Reading a nanobody interface, change by change

The surface this nanobody covers is a stretch of helix, the strands beside it and the chain's end, combining hydrophobic side chains with polar and charged ones. It belongs to a nuclear transport factor 2 family protein from Actinomycetes.

Target sequence: MSDNVVSRFFELGAKEDLDGAWECFADDGVWILPEGDGPGTTLNKQEIREHIEKMNELSHQITAQGLEGVFEKPVFLTGGEQAVVEWSLRKIGGDVIERGIDLFTLRDGKILVKDVFRKA

Starting nanobody: QVQLVESGGGLVQAGGSLRLSCAASGIRFSTFNMAWYRQDPGKQRALVARIDTDGETLYDDSVKGRFTISRDNAKNTVHLQMNSLKPEDTAVYYCNALRLRGFETYWGQGTQVTVSS

In silico complex, binder last:
């Protein structure tokens, strides 16, 4: 299991350890969606658990339909308290359909903010 | 509100045919990948066939050559023509709509297909 919480979050999600992925967030951590009013919908820790389950179900549909999500290794900003993960959704062996970044803010080895940006 | 309504299921003898239909409302149909999944008791839903927004199809190996998925964007419908049916095809079949932009997915209520020996 990776030493940094960002990589560990994605690894736990890929193993379908949804409780483990959820526990990567601080108790006051938030996940900010690229959708919703204004700056995007903000989910609190409890809402994050439900969202992780929804994303897991979506990932099964994506894989079954010949698509894949690709999440790049995190790039840590100076000071190590923030990281960026580039991602894309694509046809397996083919075209990119969607892409974006996740900006993570970390505290004490936990995710404080996961802020999702989708290319327009 | 979004609705996916399946029809065309039922009881058929082995070697027979059925045509499943799914009528969609409340979505911009042409922007969604449309699919048929099946569910066996105690198992997760598994993809049977998918037709994407470009009209490209994908089939589970067990149904290739026997099933054909098609879509009519003018009528907001997707169909599954099921030929040479086998008892192993017995399952509940679900219509699915998936659009990656916005992470939207919707399911129909399911329609039972039963293939007797």
């Amino acid at each position: 299991m990776s030493d940094n919480v960002v990589s560990r979050f994605f690894e736990l999600g890929a193993k379908e350890d949804l409780d483990g992925a959820w526990e990567c967030f601080a108790d006051d951590g938030v996940w900010i969606l690229p959708e919703g009013d204004g700056p995007g919908t903000t989910l609190n820790k409890q809402e994050i658990r439900e969202h992780i389950e929804k994303m897991n179900e979506l990932s099964h549909q994506i894989t079954a339909q010949g698509l894949e999500g690709v999440f790049e290794k995190p790039v840590f900003l100076t000071g190590g308290e923030q990281a960026v993960v580039e991602w894309s959704l694509r046809k397996i062996g083919g075209d990119v359909i969607e892409r974006g970044i996740d900006l993570f803010t970390l505290r004490d080895g936990k995710i404080l903010v996961k802020d999702v940006f989708r290319k327009a | 509100q979004v609705q996916l309504v399946e029809s065309g299921g039922g009881l058929v003898q082995a070697g027979g045919s059925l045509r499943l239909s799914c009528a969609a409302s409340g979505i911009r149909f042409s922007t969604f990948n449309m699919a048929w999944y099946r569910q066996d008791p105690g198992k997760q839903r598994a993809l049977v066939a998918r037709i994407d927004t470009d009209g490209e199809t994908l089939y589970d190996d067990s149904v290739k050559g026997r099933f054909t998925i098609s879509r009519d964007n003018a009528k907001n419908t997707v169909h599954l023509q099921m030929n040479s049916l086998k008892p192993e095809d017995t399952a509940v079949y679900y219509c699915n709509a998936l659009r990656l932009r916005g992470f939207e997915t919707y399911w129909g209520q399911g329609t039972q297909v039963t293939v007797s020996s």

Every statement about binding is inferred from computed structures, with nothing measured. Numbering runs sequentially along each chain, not by an antibody scheme, and residues belong to the binder unless marked as the target's. Each variant is built on and compared with the parent, the best design so far.

Problem: What does L58->T in CDR2 do?

Solution: The variant is predicted to bind far worse. Binder L58 packs against target Q65, and with threonine no reliable complex emerges. The shorter, more polar side chain may cover that glutamine poorly.

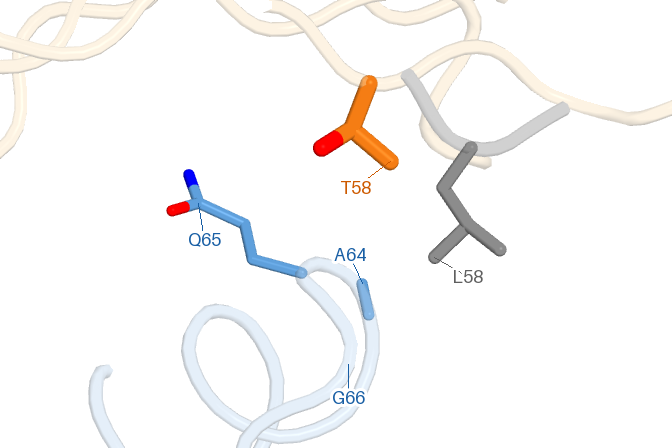
L58->T near target A64, Q65 and G66, with the old side chain gray, the new one orange and target residues blue. Throughout, dashed lines are the polar contacts of just the one model drawn; only those that persist from model to model count as bonds in the text.

Problem: How do L98->S and F103->I in CDR3 fare together?

Solution: Predicted binding is far worse. In the parent, L98 grazes the target helix and F103 rests on target L58 and L89. The variant's placement is uncertain. Lost hydrophobic bulk could be responsible, but neither change is isolated.

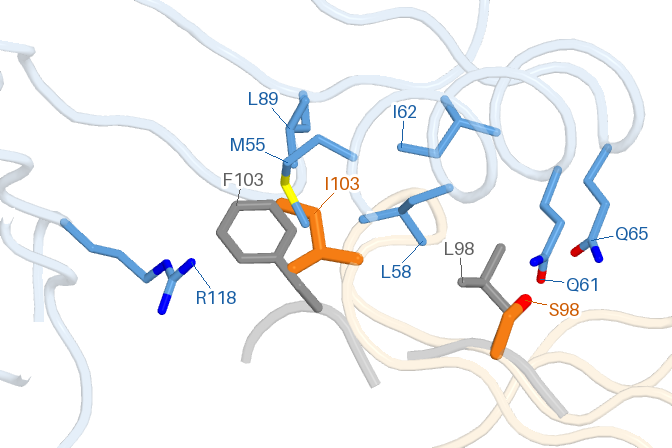
L98->S and F103->I overlaid on the parent's pose, near target L58, Q61, Q65 and L89.

Problem: What about F103->L alone?

Solution: It is predicted to bind better and becomes the parent. Leucine keeps the packing on target L58 and L89, while the neighboring G102 backbone gains a hydrogen bond to target E98. Replacing the rigid ring may let the loop settle more comfortably.

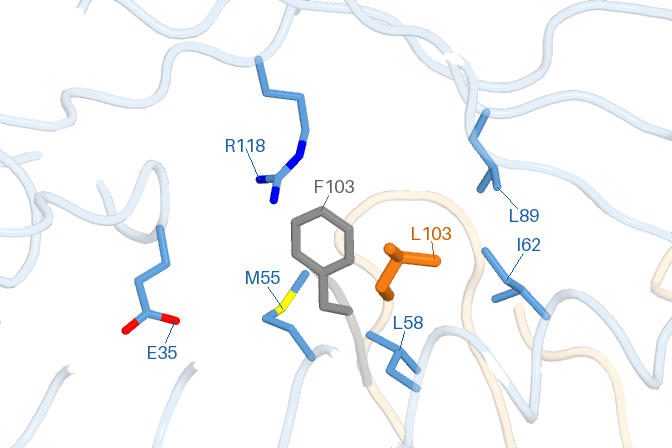
F103->L among target M55, L58, I62 and L89.

Problem: Does G102->A in CDR3 matter?

Solution: Predicted binding is about the same, so glycine stays. Its backbone bond to target E98 disappears, along with L103's packing and D54's salt bridge to target K91. R101 gains a backbone bond to target R118, which may compensate.

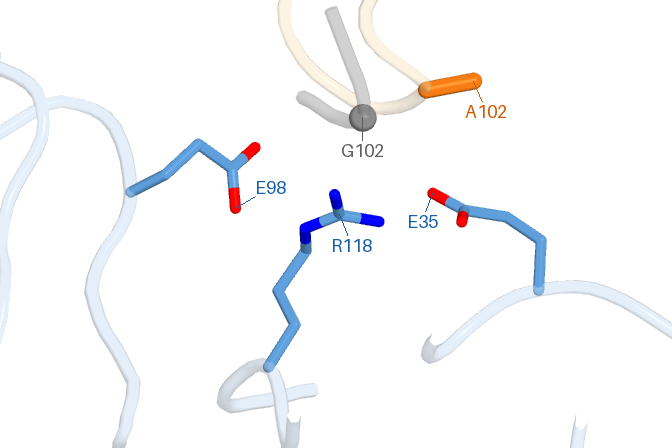
G102->A near target E35, E98 and R118.

Problem: What follows from L98->H with T105->Q in CDR3?

Solution: This pair is predicted to bind far worse. The parent's L98 lightly touches the helix, while T105 packs on target L58 and Q61 and hydrogen-bonds to the latter. No dependable pose remains to show which change is at fault.

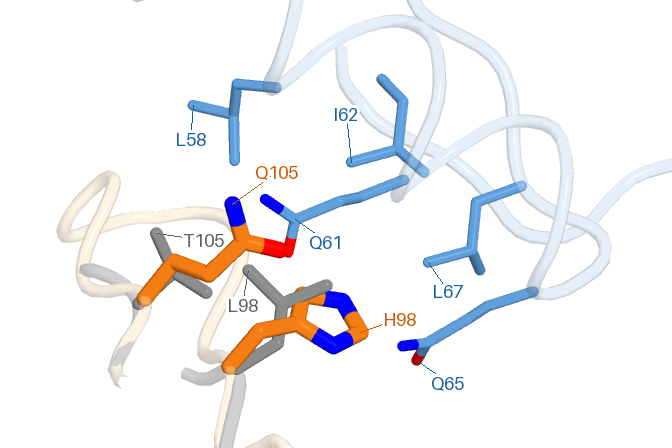
L98->H and T105->Q overlaid on the parent's pose, near target L58, Q61, I62 and Q65.

Problem: How does R50->L in CDR2 combine with N96->Q in CDR3?

Solution: The prediction is far worse binding. R50 hydrogen-bonds to the backbone of target Q65, and N96 to target Q61 and Q65. Leucine's side chain cannot donate such a bond, and glutamine places its amide farther out. Either might explain why the variant finds no convincing placement.

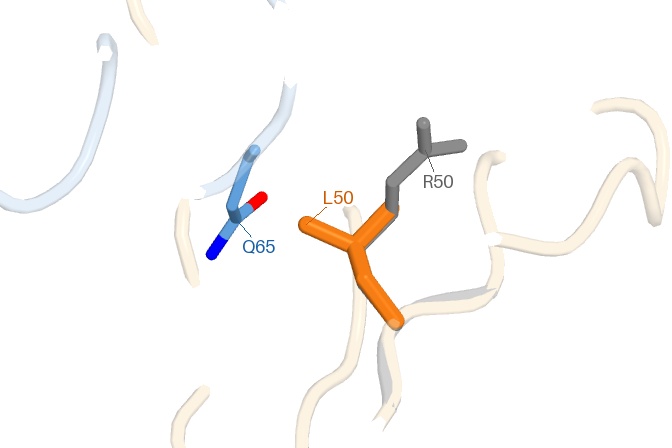
R50->L overlaid on the parent's pose, beside target Q65.

Problem: What happens with D54->Y in CDR2?

Solution: The variant is predicted to bind worse. Aspartate forms a salt bridge with target K91, whereas the uncharged tyrosine makes no lasting contact. R101 gains packing on target R118, but L103 loses target L89, so the effects extend beyond CDR2.

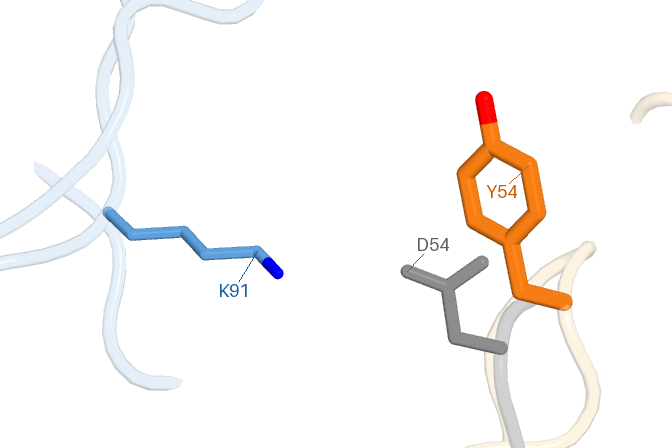
D54->Y beside target K91.

Problem: What is the effect of A35->K at the end of CDR1?

Solution: Modelled binding is far worse. Alanine only brushes target Q65, and the lysine variant has no trustworthy pose. A long, charged side chain probably crowds a tight space.

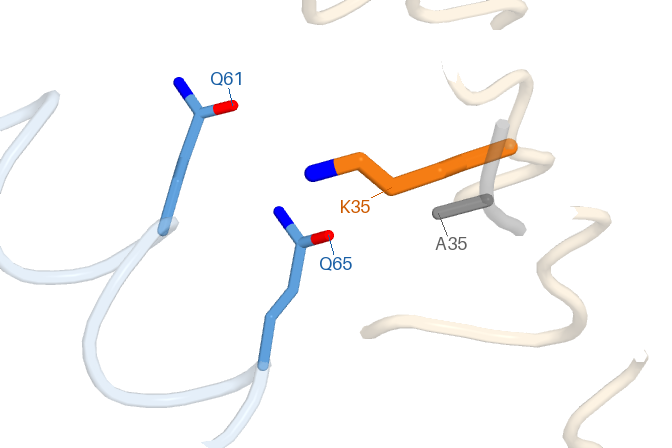
A35->K near target Q61 and Q65.

Problem: How does G102->A fare alongside L103->T?

Solution: Together they are predicted to bind worse. Threonine retains target L58 but loses target L89, while the bonds around position 102 rearrange and D54's salt bridge goes. Since G102->A alone is neutral, the small, polar threonine is the likelier cause.

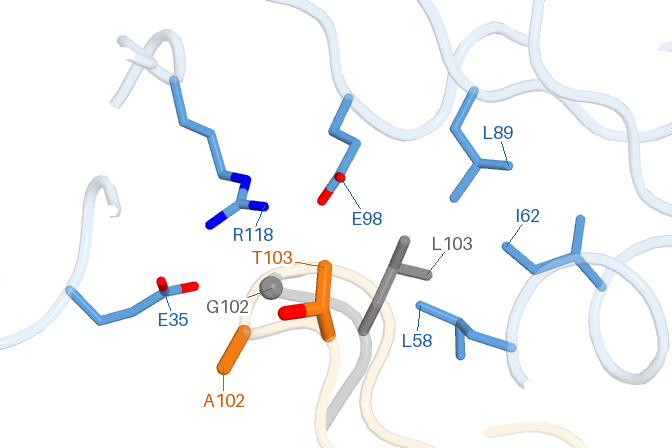
G102->A and L103->T near target L58, L89, E98 and R118.

Problem: What do E56->D in CDR2 and T105->A in CDR3 do?

Solution: The variant is predicted to bind better, and both changes carry forward. In the parent E56 has no stable contact, but the shorter aspartate forms a salt bridge with target K91. Alanine gives up threonine's packing and its hydrogen bond to target Q61. Meanwhile L98 gains target I62 and L103 loses target L58. The salt bridge is a plausible benefit, though the credit cannot be divided.

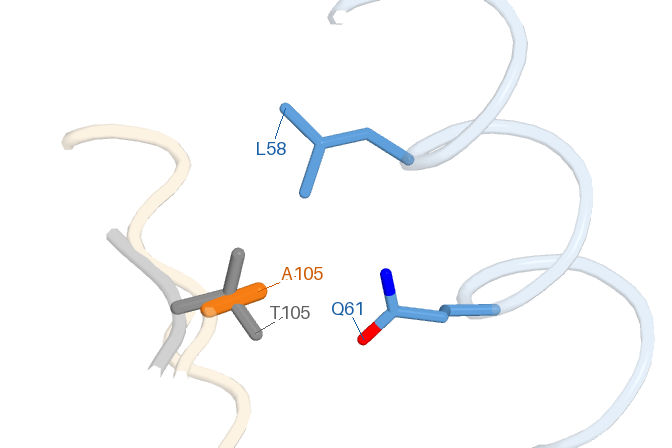
T105->A beside target L58 and Q61.

Problem: Does D54->E make a difference?

Solution: Predicted binding is essentially unchanged, and aspartate stays. Glutamate keeps the charge but loses the salt bridge to target K91. That bridge therefore seems dispensable here, and its loss alone may not explain the tyrosine result.

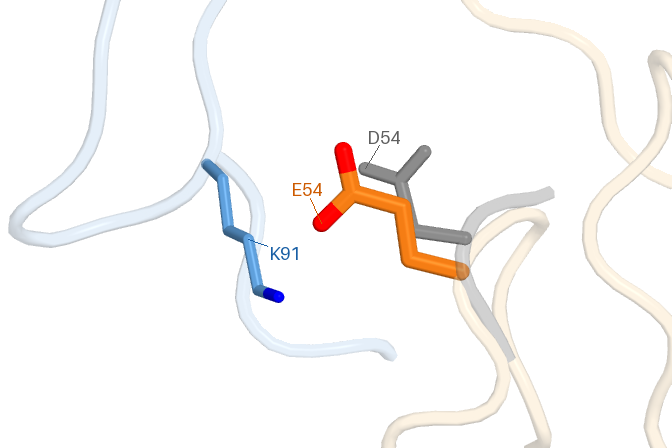
D54->E beside target K91.

Problem: What comes of R99->S with G102->E in CDR3?

Solution: This variant is predicted to bind better and is the new parent. Neither new side chain holds a steady contact, and G102's backbone bond to target E98 is gone, as are D54's salt bridge and some packing by L98 and L103. However, R101 now packs on target R118 and bonds to it through the backbone, despite their like charges. The benefit may be indirect, through loop shape or a less positive loop near that arginine.

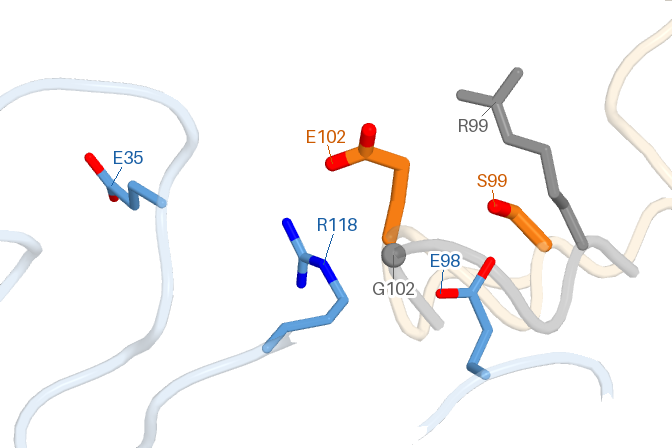
R99->S and G102->E near target E35, E98 and R118.

Problem: How do R50->K in CDR2 and L100->I in CDR3 compare with the parent?

Solution: They are predicted to bind worse. Lysine preserves arginine's contacts with target Q65. Leucine touches target I62, L67, L89 and I97, but isoleucine reaches only the two leucines. R101 also loses target A120, although D54's bridge returns. Isoleucine's branching near the backbone may fit this patch less well, though it is not tested alone.

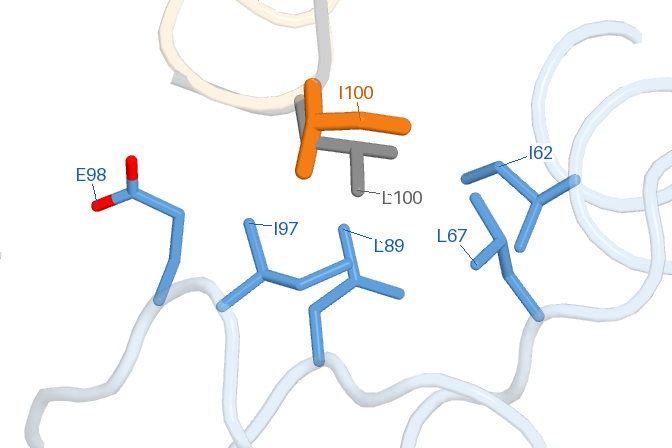
L100->I among target I62, L67, L89 and I97.

Problem: And L100->I paired with A35->V?

Solution: Here the predicted binding is far worse. Isoleucine again misses target I62 and I97. Valine packs on target Q65 more than alanine does, but Y37 and N96 both lose their hydrogen bonds to it. As with lysine, extra bulk at 35 seems to disturb this site.

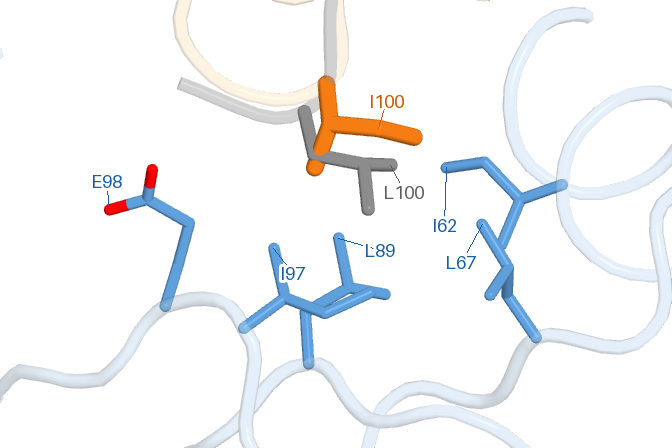
L100->I with target I62, L67, L89, I97 and E98.

Problem: What do L103->Y and A105->N bring?

Solution: Binding is expected to be far worse. L103 now rests on target M55, and tyrosine extends this to target L33, P34, H51 and L58, while asparagine packs on target L58. Yet Y37 switches its hydrogen bond from target Q65 to Q61, N96 loses target Q61, and L47 loses target A64. The added contacts seem to come at the expense of the fit along the helix.

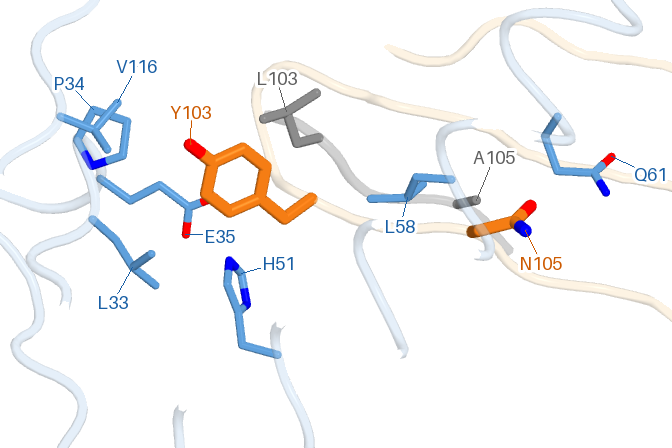
L103->Y and A105->N near target L33, P34, H51, L58 and Q61.

Problem: What about E104->Q with A105->Y in CDR3?

Solution: The prediction is about level with the parent, which is retained. The salt bridge from E104 to target K54 becomes a hydrogen bond, while tyrosine lies along target K54, E57, L58 and Q61. L98 loses target I62, and L103 trades target M55 for L58. Gains and losses may cancel.

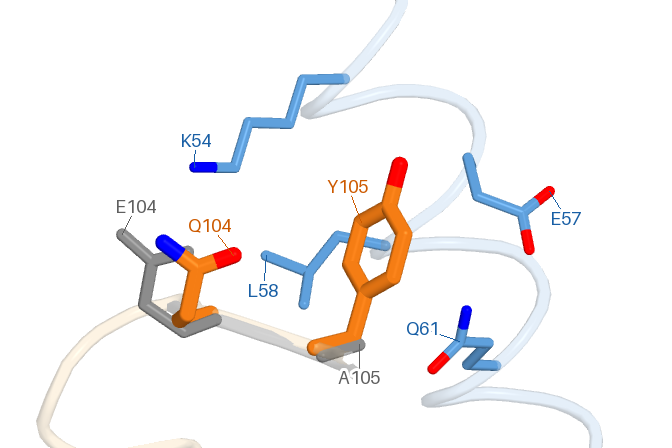
E104->Q and A105->Y along target K54, E57, L58 and Q61.

Problem: How does the binder respond to L58->P?

Solution: It is predicted to bind far worse. Proline loses leucine's packing on target Q65, neighboring L47 loses target A64, and the CDR3 contacts shift. Like threonine, proline probably lacks the reach, and it may also distort the strand.

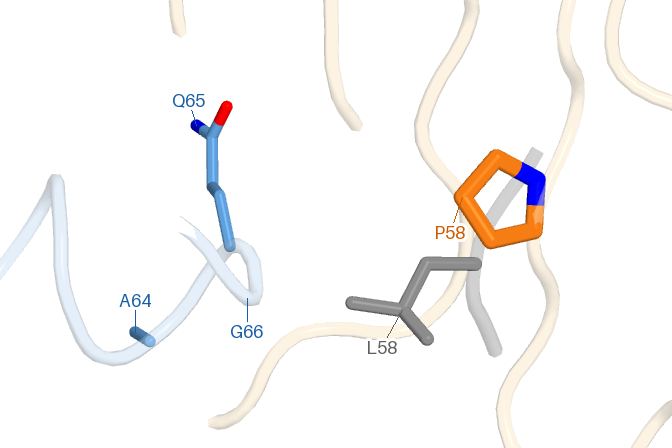
L58->P near target A64, Q65 and G66.

Problem: What results from E104->D with A105->T?

Solution: Predicted binding is worse. Aspartate keeps the salt bridge to target K54, and threonine restores packing on the helix and the hydrogen bond to target Q61. Only L98's contact with target I62 is lost, also missing in the neutral variant with tyrosine at 105, so the contacts leave this result unexplained.

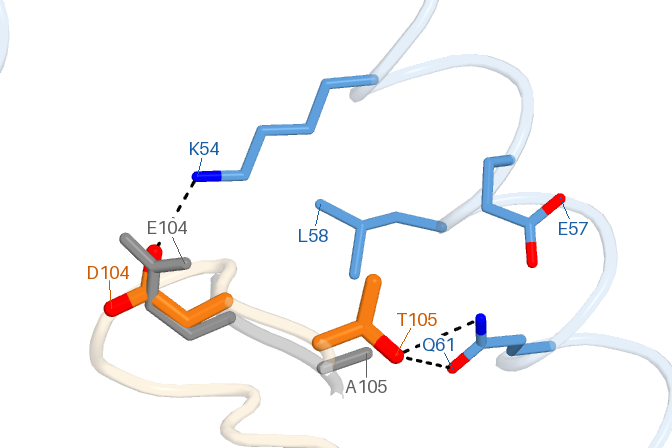
E104->D and A105->T along target K54, E57, L58 and Q61.

Problem: What do L58->H in CDR2 and R101->Y in CDR3 do together?

Solution: The pair is predicted to bind far worse. Histidine fails to hold target Q65, and L47 again loses target A64. Tyrosine keeps contact with target E98 and R118, but lacks arginine's salt bridge to target E98, its bond to the target K119 backbone and its packing on target A120. Both changes could contribute.

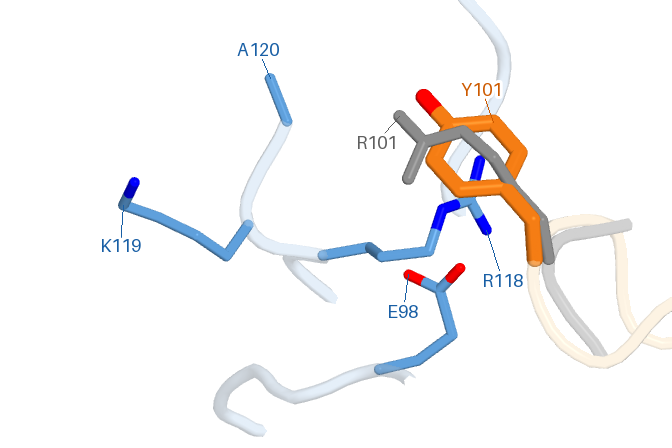
R101->Y near target E98, R118, K119 and A120.

The best design overall carries E56->D, R99->S, G102->E, F103->L and T105->A. It is predicted to bind far better than the start, with a confidently modelled interface.

Final nanobody: QVQLVESGGGLVQAGGSLRLSCAASGIRFSTFNMAWYRQDPGKQRALVARIDTDGDTLYDDSVKGRFTISRDNAKNTVHLQMNSLKPEDTAVYYCNALSLRELEAYWGQGTQVTVSS

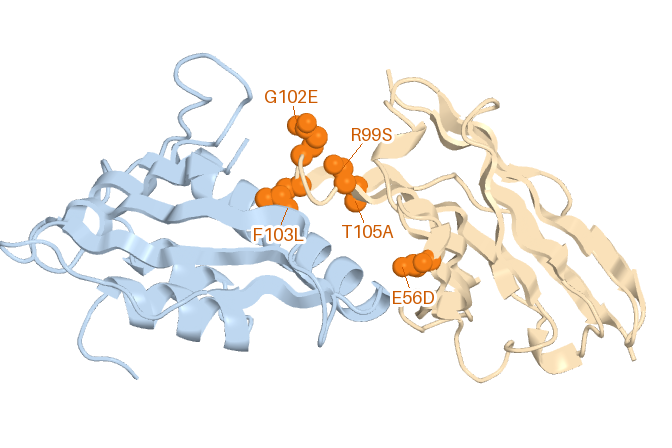
The final complex, with the target pale blue, the binder pale orange and side chains that differ from the start as orange spheres.

The predictions favor a close fit around target Q61 and Q65. Y37, R50 and N96 supply hydrogen bonds, L47, L58 and W107 supply packing, and a small A35 leaves room. In CDR3 they favor leucines: L98 on target Q61 and I62, L100 in the target's hydrophobic patch of I62, L67, L89 and I97, and L103 on target M55. Opposite charges complete the interface, with D52 and D56 at target K91, R101 at target E98 and E104 at target K54. Several of these preferences rest on paired changes or on residues never varied.

The predictions argue against bulk at 35, replacing leucine at 58, tyrosine at 54 and, less certainly, isoleucine at 100 or polar side chains at 98 and 103. Above all, they disfavor adding contacts at the cost of the hydrogen bonds to the target's two glutamines.